The binder covers a patch on an IrrE N-terminal-like domain-containing protein where a helix lies beside a strand and its flanking loops. The surface mixes aromatic and aliphatic side chains with polar and acidic ones, and the binder is an antibody Fv.

Target sequence: MDELITYLINWGFDHGFGVTFTDQLPTSLAGFSSQKDKAVWINTSWRNKPEYGFVVAHEMGHLIGGDEGINRYSSPSLSIKNEYAANVYGVKLIKNYASRQDIEINNRTAFCQTFGIPLVLADLI

Starting design: VH: QVQLVQSGAEVKKPGASVKVSCKAFGYNFLDSYAHWVRQAPGQGLEWVGWILLFLHLTNYAQKFQGRVTMTRDTSISTAYMELSRLRSDDTAVYYCARLSDVGRNFNIWGQGTMVTVSS VL: DIQMTQSPSSVSASVGDRVTIACRASESISSWLNWYQQRPGKAPQLLIYAASTLLSGVPSRFSGSGSGTDFTLTINSLQPEDFATYYCQQGGGRNFTFGGGTKLEIK

The two are predicted to dock like this:
């Protein structure tokens, strides 16, 4: 888990995006992206800590997709276009990490549990 | 007032280790990255690595892999850099610096810690 | 790793002169280029970030320009306090590389 988050932070630095942390958000909000700042902001007080890697990757999806304004994340959405696209991109980033580490997990549920991906997104693996 | 205060100068022999401290004042230390940058006498600035203090995540420059360890003590708002198997060419001033929230710059620097490695 | 080439390595100039310092990245860093001033015995101090944005409190005689790979720091009407060493630093990659520095000396 720590290696995944480190990978994503460095991926951000390499692609013009920062990953920034704050304690100033309500506990129900995992994070948000800001196109203006070229940054992902992660809530240090969010209670679902095993999913931090996915939250970072999902918010990078908003930045790559050019989604304007402030794009907040509190839980996965399958019905909102920009949120779904960010989910797809986030899963792609994590799959790329797994491939680069020669990690093979052939079960979709096990993959999600290993990398902190919400199980409702298992079909995207 | 926002500042970083580092431990005092160190004199070491080759093969020893050194641990430099960097204490933060006036901001939420846990929300930030601490970077370490060194400068040999008469030379330029060389990036050593970063630590993300909230999650205790570290990333080191390739040159220092296997010899540097960055840690922190959140109860006293202090970051540490330990460099092992010291050589004479590790003689430098070691700075800690805070990465800004945006802009990818070092907007706050410690005063520096001179580490001298001599036989 | 992104490498930064800074030139010249030293400059002799007089008070009132215009000085230009160049920095080149080995690959595009967009506008993620920062400039620092370092006085002898002191830590570096940020002057300019994002290639051209002056930090609050920095005199307007300092300016930065460029994007991609080629960047310039200009000091108009050099003052006595400007004699120091200047560094560029890239934030466009994971290794946060600095240029080799430019020592600005009084003529």
């Amino acid at each position: 888990m720590d290696e995944l988050i480190t990978y994503l932070i460095n991926w951000g630095f390499d692609h013009g995006f920062g990953v920034t942390f704050t304690d100033q958000l309500p506990t129900s909000l995992a994070g948000f992206s800001s196109q203006k700042d070229k940054a992902v902001w992660i809530n240090t007080s969010w209670r679902n800590k095993p999913e931090y890697g996915f939250v970072v990757a999902h918010e990078m999806g908003h930045l790559i997709g050019g989604d304007e304004g402030i794009n907040r994340y509190s839980s996965p959405s399958l019905s909102i276009k920009n949120e779904y696209a960010a989910n797809v991109y986030g899963v792609k980033l994590i799959k790329n990490y797994a491939s680069r580490q020669d990690i093979e997990i052939n079960n979709r549920t096990a993959f999600c549990q290993t990398f902190g991906i919400p199980l409702v997104l298992a079909d995207l693996i | 007032q926002v500042q970083l205060v580092q431990s005092g100068a160190e004199v070491k022999k080759p093969g020893a280790s050194v641990k430099v401290s960097c204490k933060a004042f006036g901001y939420n230390f846990l929300d930030s990255y601490a970077h370490w940058v060194r400068q040999a006498p008469g030379q330029g600035l060389e990036w050593v690595g970063w630590i993300l203090l909230f999650l205790h995540l570290t990333n080191y420059a390739q040159k220092f892999q296997g010899r540097v360890t960055m840690t922190r003590d959140t109860s006293i708002s202090t970051a540490y850099m330990e460099l092992s198997r010291l050589r004479s060419d590790d003689t430098a001033v070691y700075y800690c610096a805070r990465l800004s929230d945006v802009g990818r710059n070092f907007n706050i620097w410690g005063q520096g810690t001179m580490v001298t490695v001599s036989s | 790793d992104i490498q930064m080439t800074q030139s010249p390595s030293s400059v002799s100039a007089s008070v009132g002169d215009r000085v230009t310092i160049a920095c080149r990245a080995s690959e595009s860093i967009s506008s993620w280029l920062n400039w620092y001033q370092q006085r002898p015995g002191k830590a570096p101090q940020l002057l300019i970030y994002a290639a051209s944005t002056l930090l609050s409190g920095v005199p307007s005689r300092f300016s930065g320009s460029g994007s991609g790979t080629d960047f310039t720091l200009t000091i108009n009407s050099l003052q006595p306090e400007d004699f120091a060493t200047y560094y560029c630093q890239q934030g466009g990659g994971r290794n946060f590389t600095f240029g080799g520095g430019t020592k600005l000396e009084i003529k």

Binder residues carry H: for the heavy chain or L: for the light chain, and target residues have no prefix. Numbering is sequential along each chain and follows no antibody scheme. All structures and binding effects here are computed predictions that only experiments could confirm.

The first variant has glutamine in place of H:Leu57, in CDR-H2, and alanine in place of L:Gly93, in CDR-L3. It scores far below the starting design. The leucine rests against Asp2 and Ile5 on the helix, while the glycine only grazes Phe13 and Asp14. The variant cannot be placed reliably on the target, and neither mutation can be singled out as the cause.

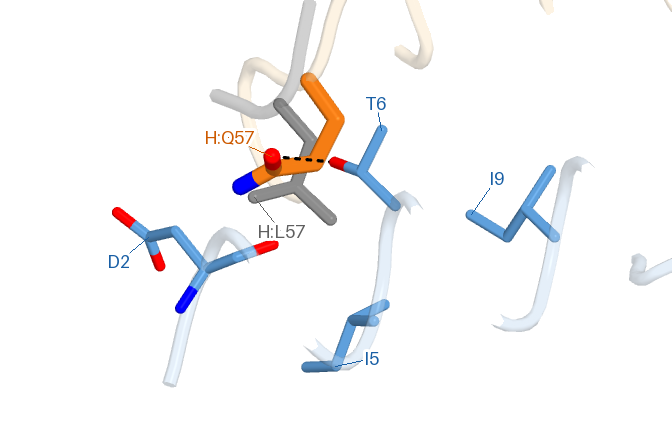
Glutamine in place of H:Leu57 near Asp2 and Ile5, with the old side chain gray, the new one orange and target residues blue. Here and below, any dashes link polar atoms that lie close in one sampled model; the discussion ignores those that don't recur across predictions.

With histidine in place of H:Leu55 and leucine in place of H:Asn59, both in CDR-H2, predicted affinity decreases sharply. H:Leu55 lies against Ile5, Phe21 and Tyr52, and H:Asn59 hydrogen bonds to Asn10. The new contacts are uncertain, but making a hydrophobic position polar and a polar position hydrophobic could be costly at either site.

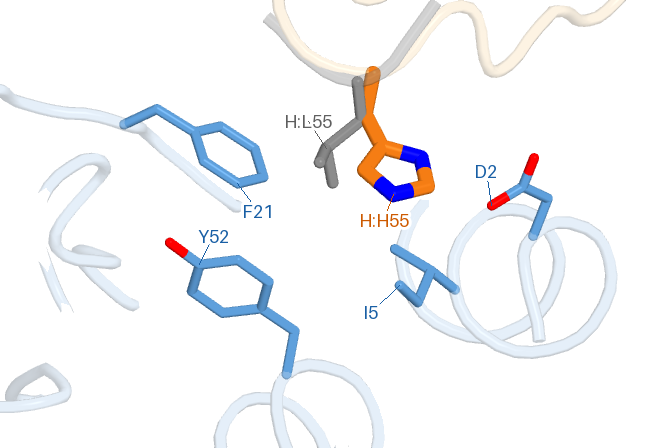
Histidine in place of H:Leu55, overlaid on the earlier pose, near Ile5, Phe21 and Tyr52.

Aspartate in place of H:Leu52, in the same loop, is predicted to destabilize the complex severely. The leucine touches Phe21, and no dependable binding geometry emerges without it. A likely reason is that a carboxylate is costly to remove from water and gains little beside a nonpolar ring.

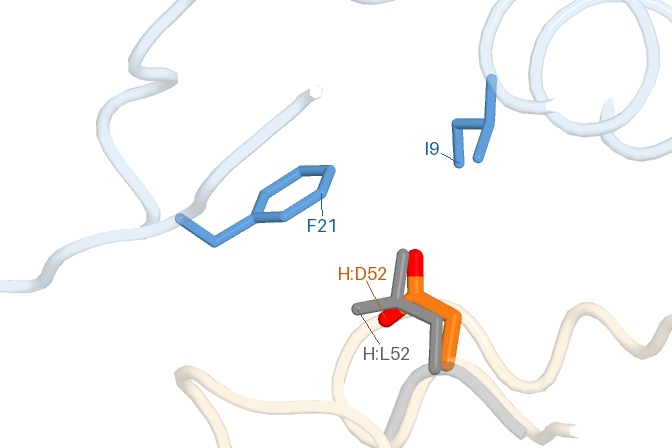
Aspartate in place of H:Leu52, overlaid on the earlier pose, near Ile9 and Phe21.

A variant with asparagine in place of L:Arg94, in CDR-L3, is predicted to bind much more weakly. The arginine lies along Asn10 and holds Asp14 through a salt bridge and a hydrogen bond from its own backbone. The new arrangement is unresolved, but a short, neutral asparagine cannot form the salt bridge, which suggests that charge and reach matter here.

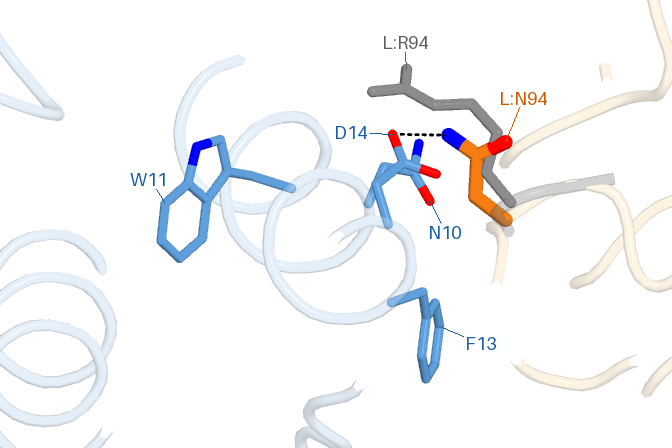
Asparagine in place of L:Arg94, near Asn10, Phe13 and Asp14.

Combining leucine in place of H:Asn59 with asparagine in place of L:Arg94 underperforms badly in silico. The variant gives up the side chains that bond to Asn10 and Asp14, and its position on the target is uncertain. Because the light-chain mutation is already damaging alone, this says little about H:Asn59.

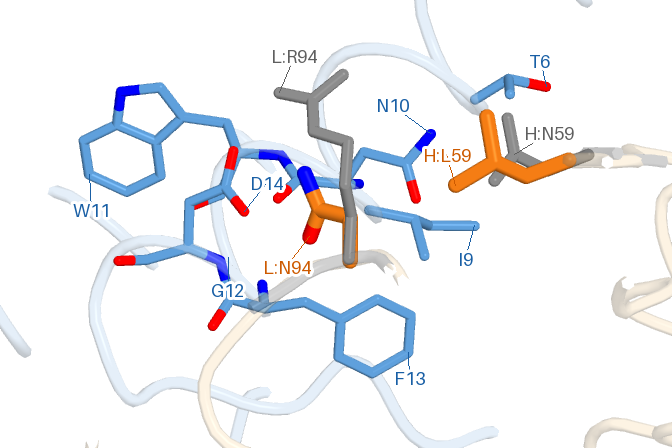
Asparagine in place of L:Arg94 and leucine in place of H:Asn59, overlaid on the earlier pose, near Asn10 and Asp14.

Arginine in place of H:Phe54, in CDR-H2, scores above the starting design. The phenylalanine touches Phe21, Thr44 and Tyr52. Arginine leaves Tyr52 but keeps the others, adding a salt bridge to Asp23 and a hydrogen bond to the Phe21 backbone. Elsewhere, H:Asp31 gains a hydrogen bond to Thr22, while H:Asn28 loses its bond to Asp23, H:Leu55 leaves Ile5 and H:Asp101 eases away from Thr20. Matching the acidic loop with a positive charge probably outweighs these losses, and this variant becomes the best design so far.

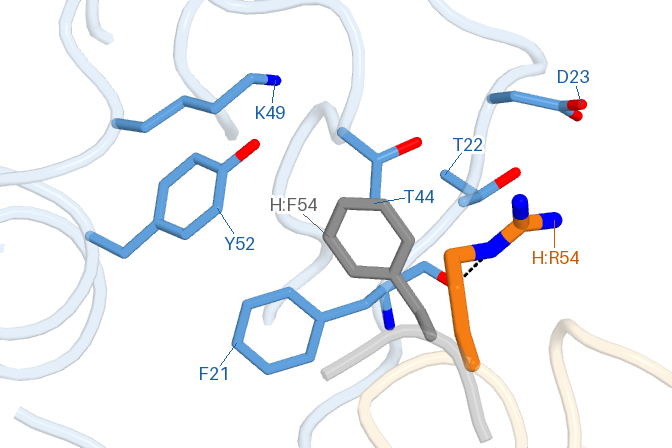
Arginine in place of H:Phe54, near Phe21, Asp23, Thr44 and Tyr52.

On that background, tryptophan in place of H:Leu57 greatly decreases predicted affinity. The larger side chain keeps Asp2 and Ile5, reaches Ile9 and Phe21, and hydrogen bonds to Asp2. Meanwhile H:Asp31 trades its bond to Thr22 for contact with Phe21. These changes do not readily explain so large a drop, a reminder that touching more of the target need not improve a design.

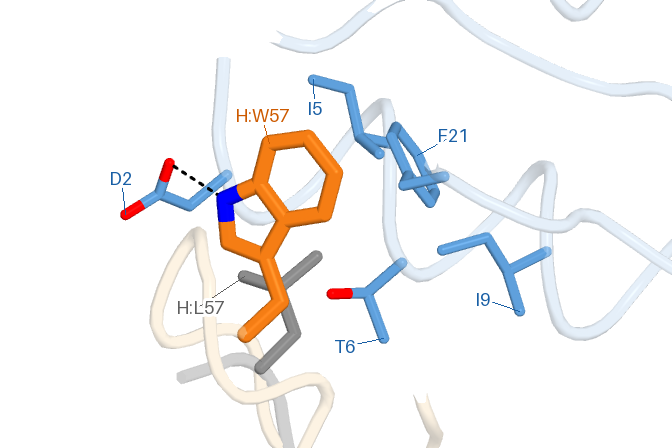
Tryptophan in place of H:Leu57, near Asp2, Ile5, Ile9 and Phe21.

Valine in place of H:Leu55, together with arginine in place of H:Asp101 in CDR-H3, scores far below the best design so far. Beforehand, the leucine meets Phe21 and the aspartate just brushes Thr20. Valine may be too short or arginine too bulky, but the modelled complex is too uncertain to tell.

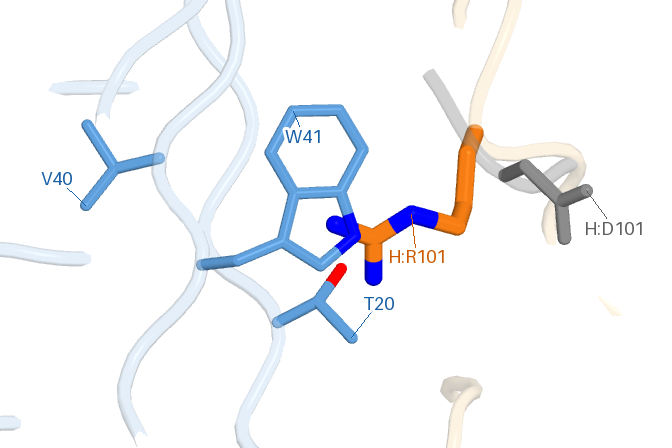
Arginine in place of H:Asp101, overlaid on the earlier pose, near Thr20 and Trp41.

Aspartate in place of H:Arg54 and histidine in place of L:Gly93 are together predicted to destabilize the complex greatly. No trustworthy structure results, but the arginine's salt bridge cannot survive, and an aspartate would be expected to repel Asp23. Histidine may also crowd the helix near Phe13 and Asp14, where glycine takes up almost no room.

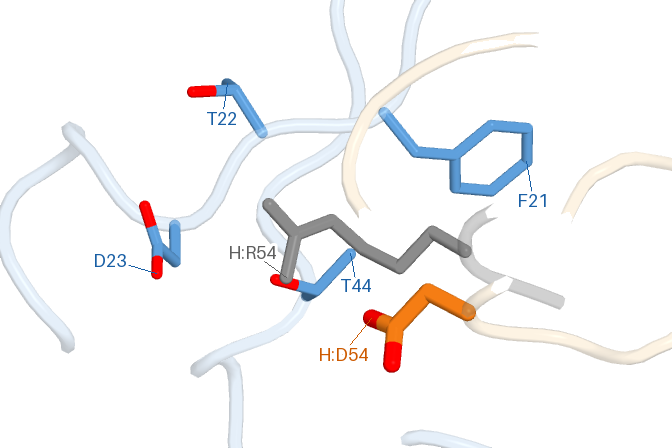
Aspartate in place of H:Arg54, near Phe21, Asp23 and Thr44.

With serine in place of both H:Trp50, in CDR-H2, and H:Arg104, in CDR-H3, the binder is predicted to bind far more weakly. The tryptophan covers Ile9 and Phe13, and the arginine lies against Gly16 and Phe17, hydrogen bonding to their backbone. The variant finds no clear orientation, perhaps because serine leaves too much surface uncovered at one or both sites.

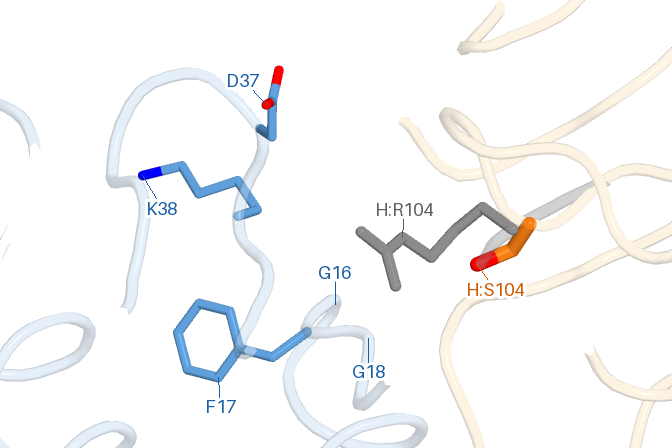
Serine in place of H:Arg104, overlaid on the earlier pose, near Gly16 and Phe17.

Leucine in place of H:Arg104, paired with lysine in place of L:Arg94, outperforms the best design so far in silico. Leucine gives up the backbone hydrogen bonds but stays against Gly16 and Phe17 and adds Phe13. Lysine preserves the salt bridge and backbone hydrogen bond to Asp14, and H:Trp50 gains contact with Thr6 and a hydrogen bond to Asn10. Better nonpolar coverage of Phe13 may contribute, though the two mutations cannot be credited separately. Both are carried forward.

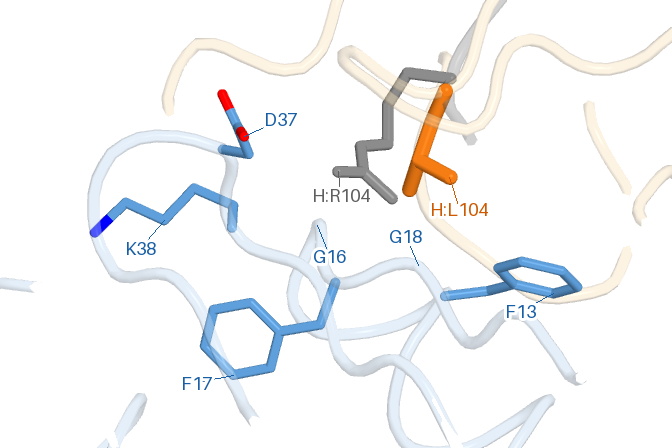
Leucine in place of H:Arg104, near Phe13, Gly16 and Phe17.

With serine in place of L:Trp32, in CDR-L1, and tryptophan in place of L:Phe96, in CDR-L3, predicted affinity increases. L:Trp32 leans on Gly16 and Lys38, whereas serine hardly reaches Gly16. The new L:Trp96 meets Phe13 as the phenylalanine does. Its broader ring may fit there better, but the contacts do not show which mutation helps. Both join the best design so far.

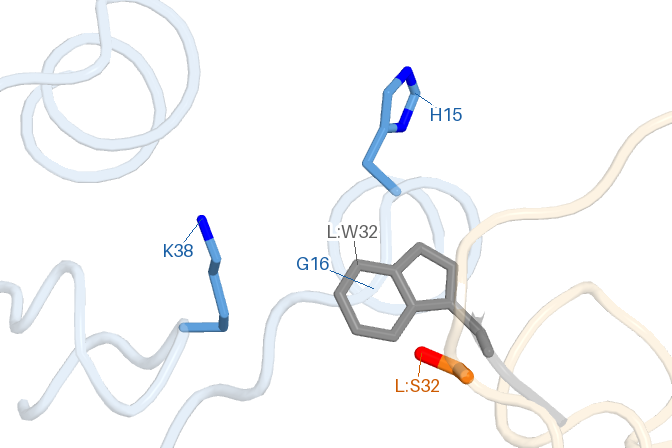
Serine in place of L:Trp32, near His15, Gly16 and Lys38.

A variant with asparagine in place of H:Asp31, in CDR-H1, and tyrosine in place of H:Trp50 scores far below that design. Asparagine removes a negative charge close to Asp23 but loses the hydrogen bond to Thr22. Tyrosine retains Phe13 and the bond to Asn10, yet no longer covers Thr6 or Ile9. Also gone are the packing of H:Tyr33 against Val19 and the hydrogen bonds from H:Asn59 to Asn10 and from L:Gly93 to Phe13. Together the mutations seem to loosen the fit along the helix.

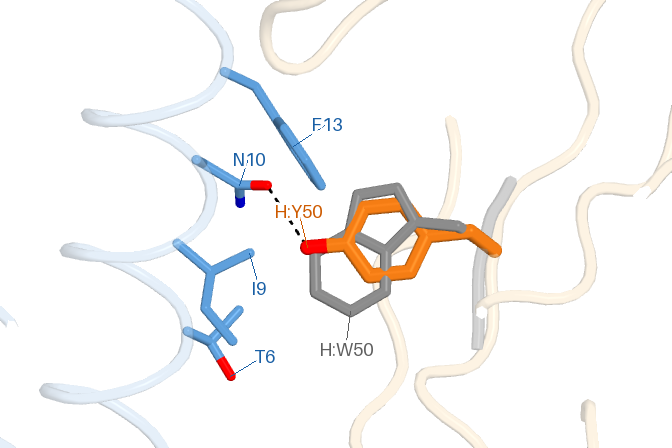
Tyrosine in place of H:Trp50, near Thr6, Ile9, Asn10 and Phe13.

Tyrosine in place of H:Asp31 gives a variant predicted to bind much more weakly. The hydrogen bond to Thr22 disappears as the ring spreads over Phe21, Thr22, Asp23 and Thr44, bonding to the latter two. H:Arg54 then loses its packing against Phe21 and Asp23 and its bond to the Phe21 backbone. The tyrosine appears to compete for a surface that its neighbor already serves well.

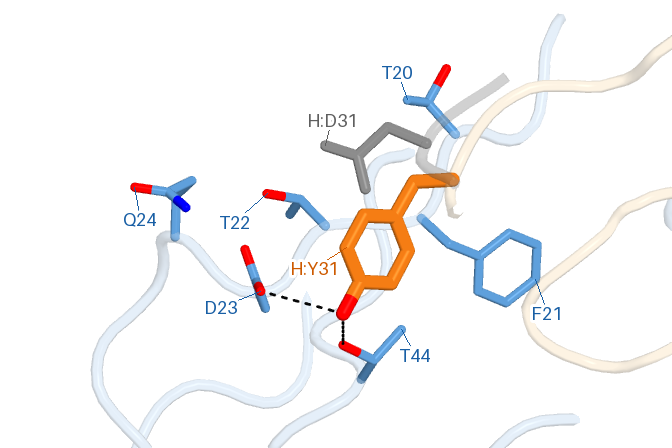
Tyrosine in place of H:Asp31, near Phe21, Thr22, Asp23 and Thr44.

Leucine in place of H:Tyr33, also in CDR-H1, underperforms in silico by a wide margin. The tyrosine spans helix and strand, touching Ile9, Phe13 and Val19 and hydrogen bonding to the Val19 backbone. Leucine yields no reliable bound model, which suggests that hydrophobicity alone cannot replace the ring and its hydroxyl.

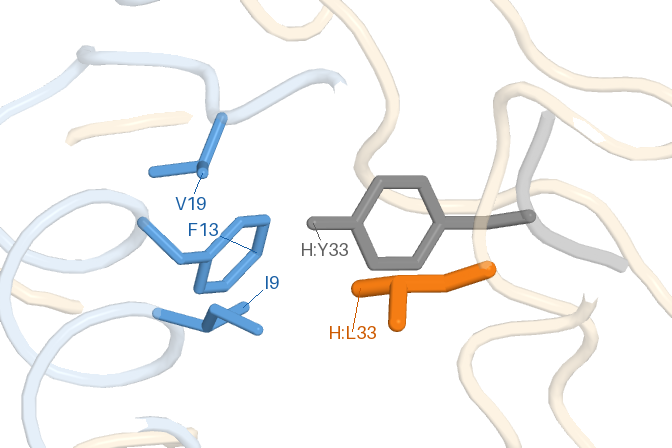
Leucine in place of H:Tyr33, near Ile9, Phe13 and Val19.

Valine in place of H:Tyr33 plus tryptophan in place of H:Leu55 is predicted to destabilize the complex strongly. The new contacts cannot be assigned. Valine, like leucine, lacks the tyrosine's reach and hydroxyl, which could account for the result whether or not tryptophan fits beside Phe21.

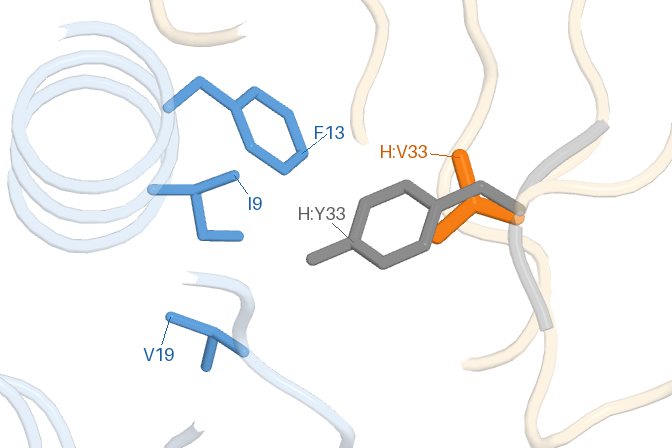
Valine in place of H:Tyr33, overlaid on the earlier pose, near Ile9, Phe13 and Val19.

With glycine in place of H:Leu104, predicted affinity decreases steeply. The leucine sits against Phe13 and Gly16, while glycine makes no lasting contact. The backbone hydrogen bond of L:Gly93 also shifts from Phe13 to Asp14. Lost nonpolar coverage and a more flexible loop are both plausible causes.

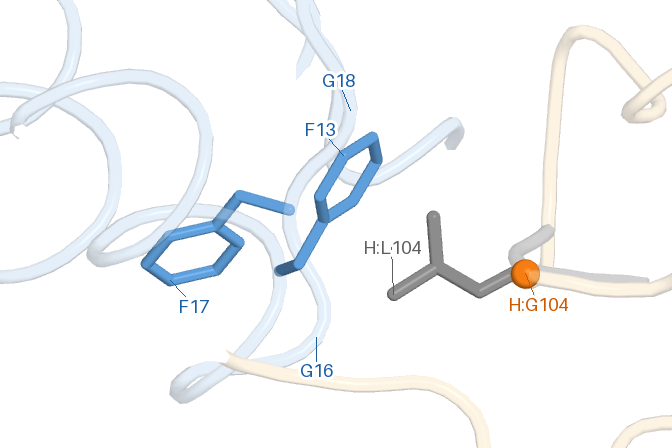
Glycine in place of H:Leu104, near Phe13, Gly16 and Phe17.

The best design overall has arginine in place of H:Phe54, leucine in place of H:Arg104, serine in place of L:Trp32, lysine in place of L:Arg94 and tryptophan in place of L:Phe96. It scores far above the starting design, and its interface is predicted with confidence.

Final design: VH: QVQLVQSGAEVKKPGASVKVSCKAFGYNFLDSYAHWVRQAPGQGLEWVGWILLRLHLTNYAQKFQGRVTMTRDTSISTAYMELSRLRSDDTAVYYCARLSDVGLNFNIWGQGTMVTVSS VL: DIQMTQSPSSVSASVGDRVTIACRASESISSSLNWYQQRPGKAPQLLIYAASTLLSGVPSRFSGSGSGTDFTLTINSLQPEDFATYYCQQGGGKNWTFGGGTKLEIK

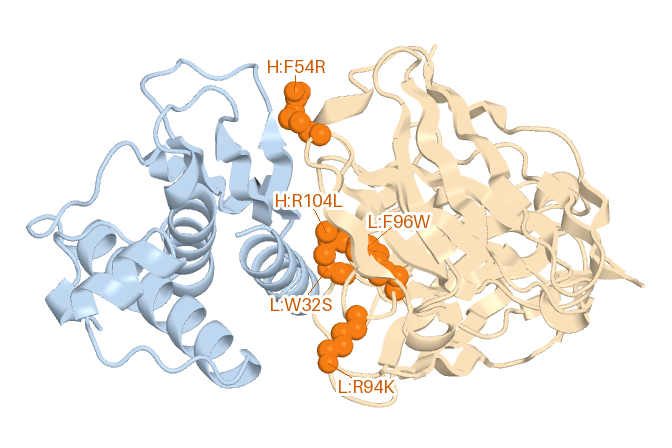
The whole final complex, with the target pale blue, the binder pale orange and the side chains that differ from the start as orange spheres.

Against this target, the predictions favor a hydrophobic center with positive charges at its edges. Phe13 is best surrounded by aromatic and aliphatic side chains, here H:Tyr33, H:Trp50, H:Leu99, H:Leu104 and L:Trp96, with the tyrosine also bonding to the Val19 backbone. Medium-sized nonpolar residues suit Phe21, met by H:Leu52 and H:Leu55, and Ile5, met by H:Leu57. Long basic side chains, H:Arg54 and L:Lys94, face Asp23 and Asp14, while H:Asp31 and H:Asn59 supply hydrogen bonds to Thr22 and Asn10.

The predictions argue against an acid at H:Leu52, a short neutral residue opposite Asp14, and shrinking H:Tyr33 or H:Leu104. They also disfavor large rings at H:Asp31 and H:Leu57, where added contacts come with the loss of a neighbor's existing ones.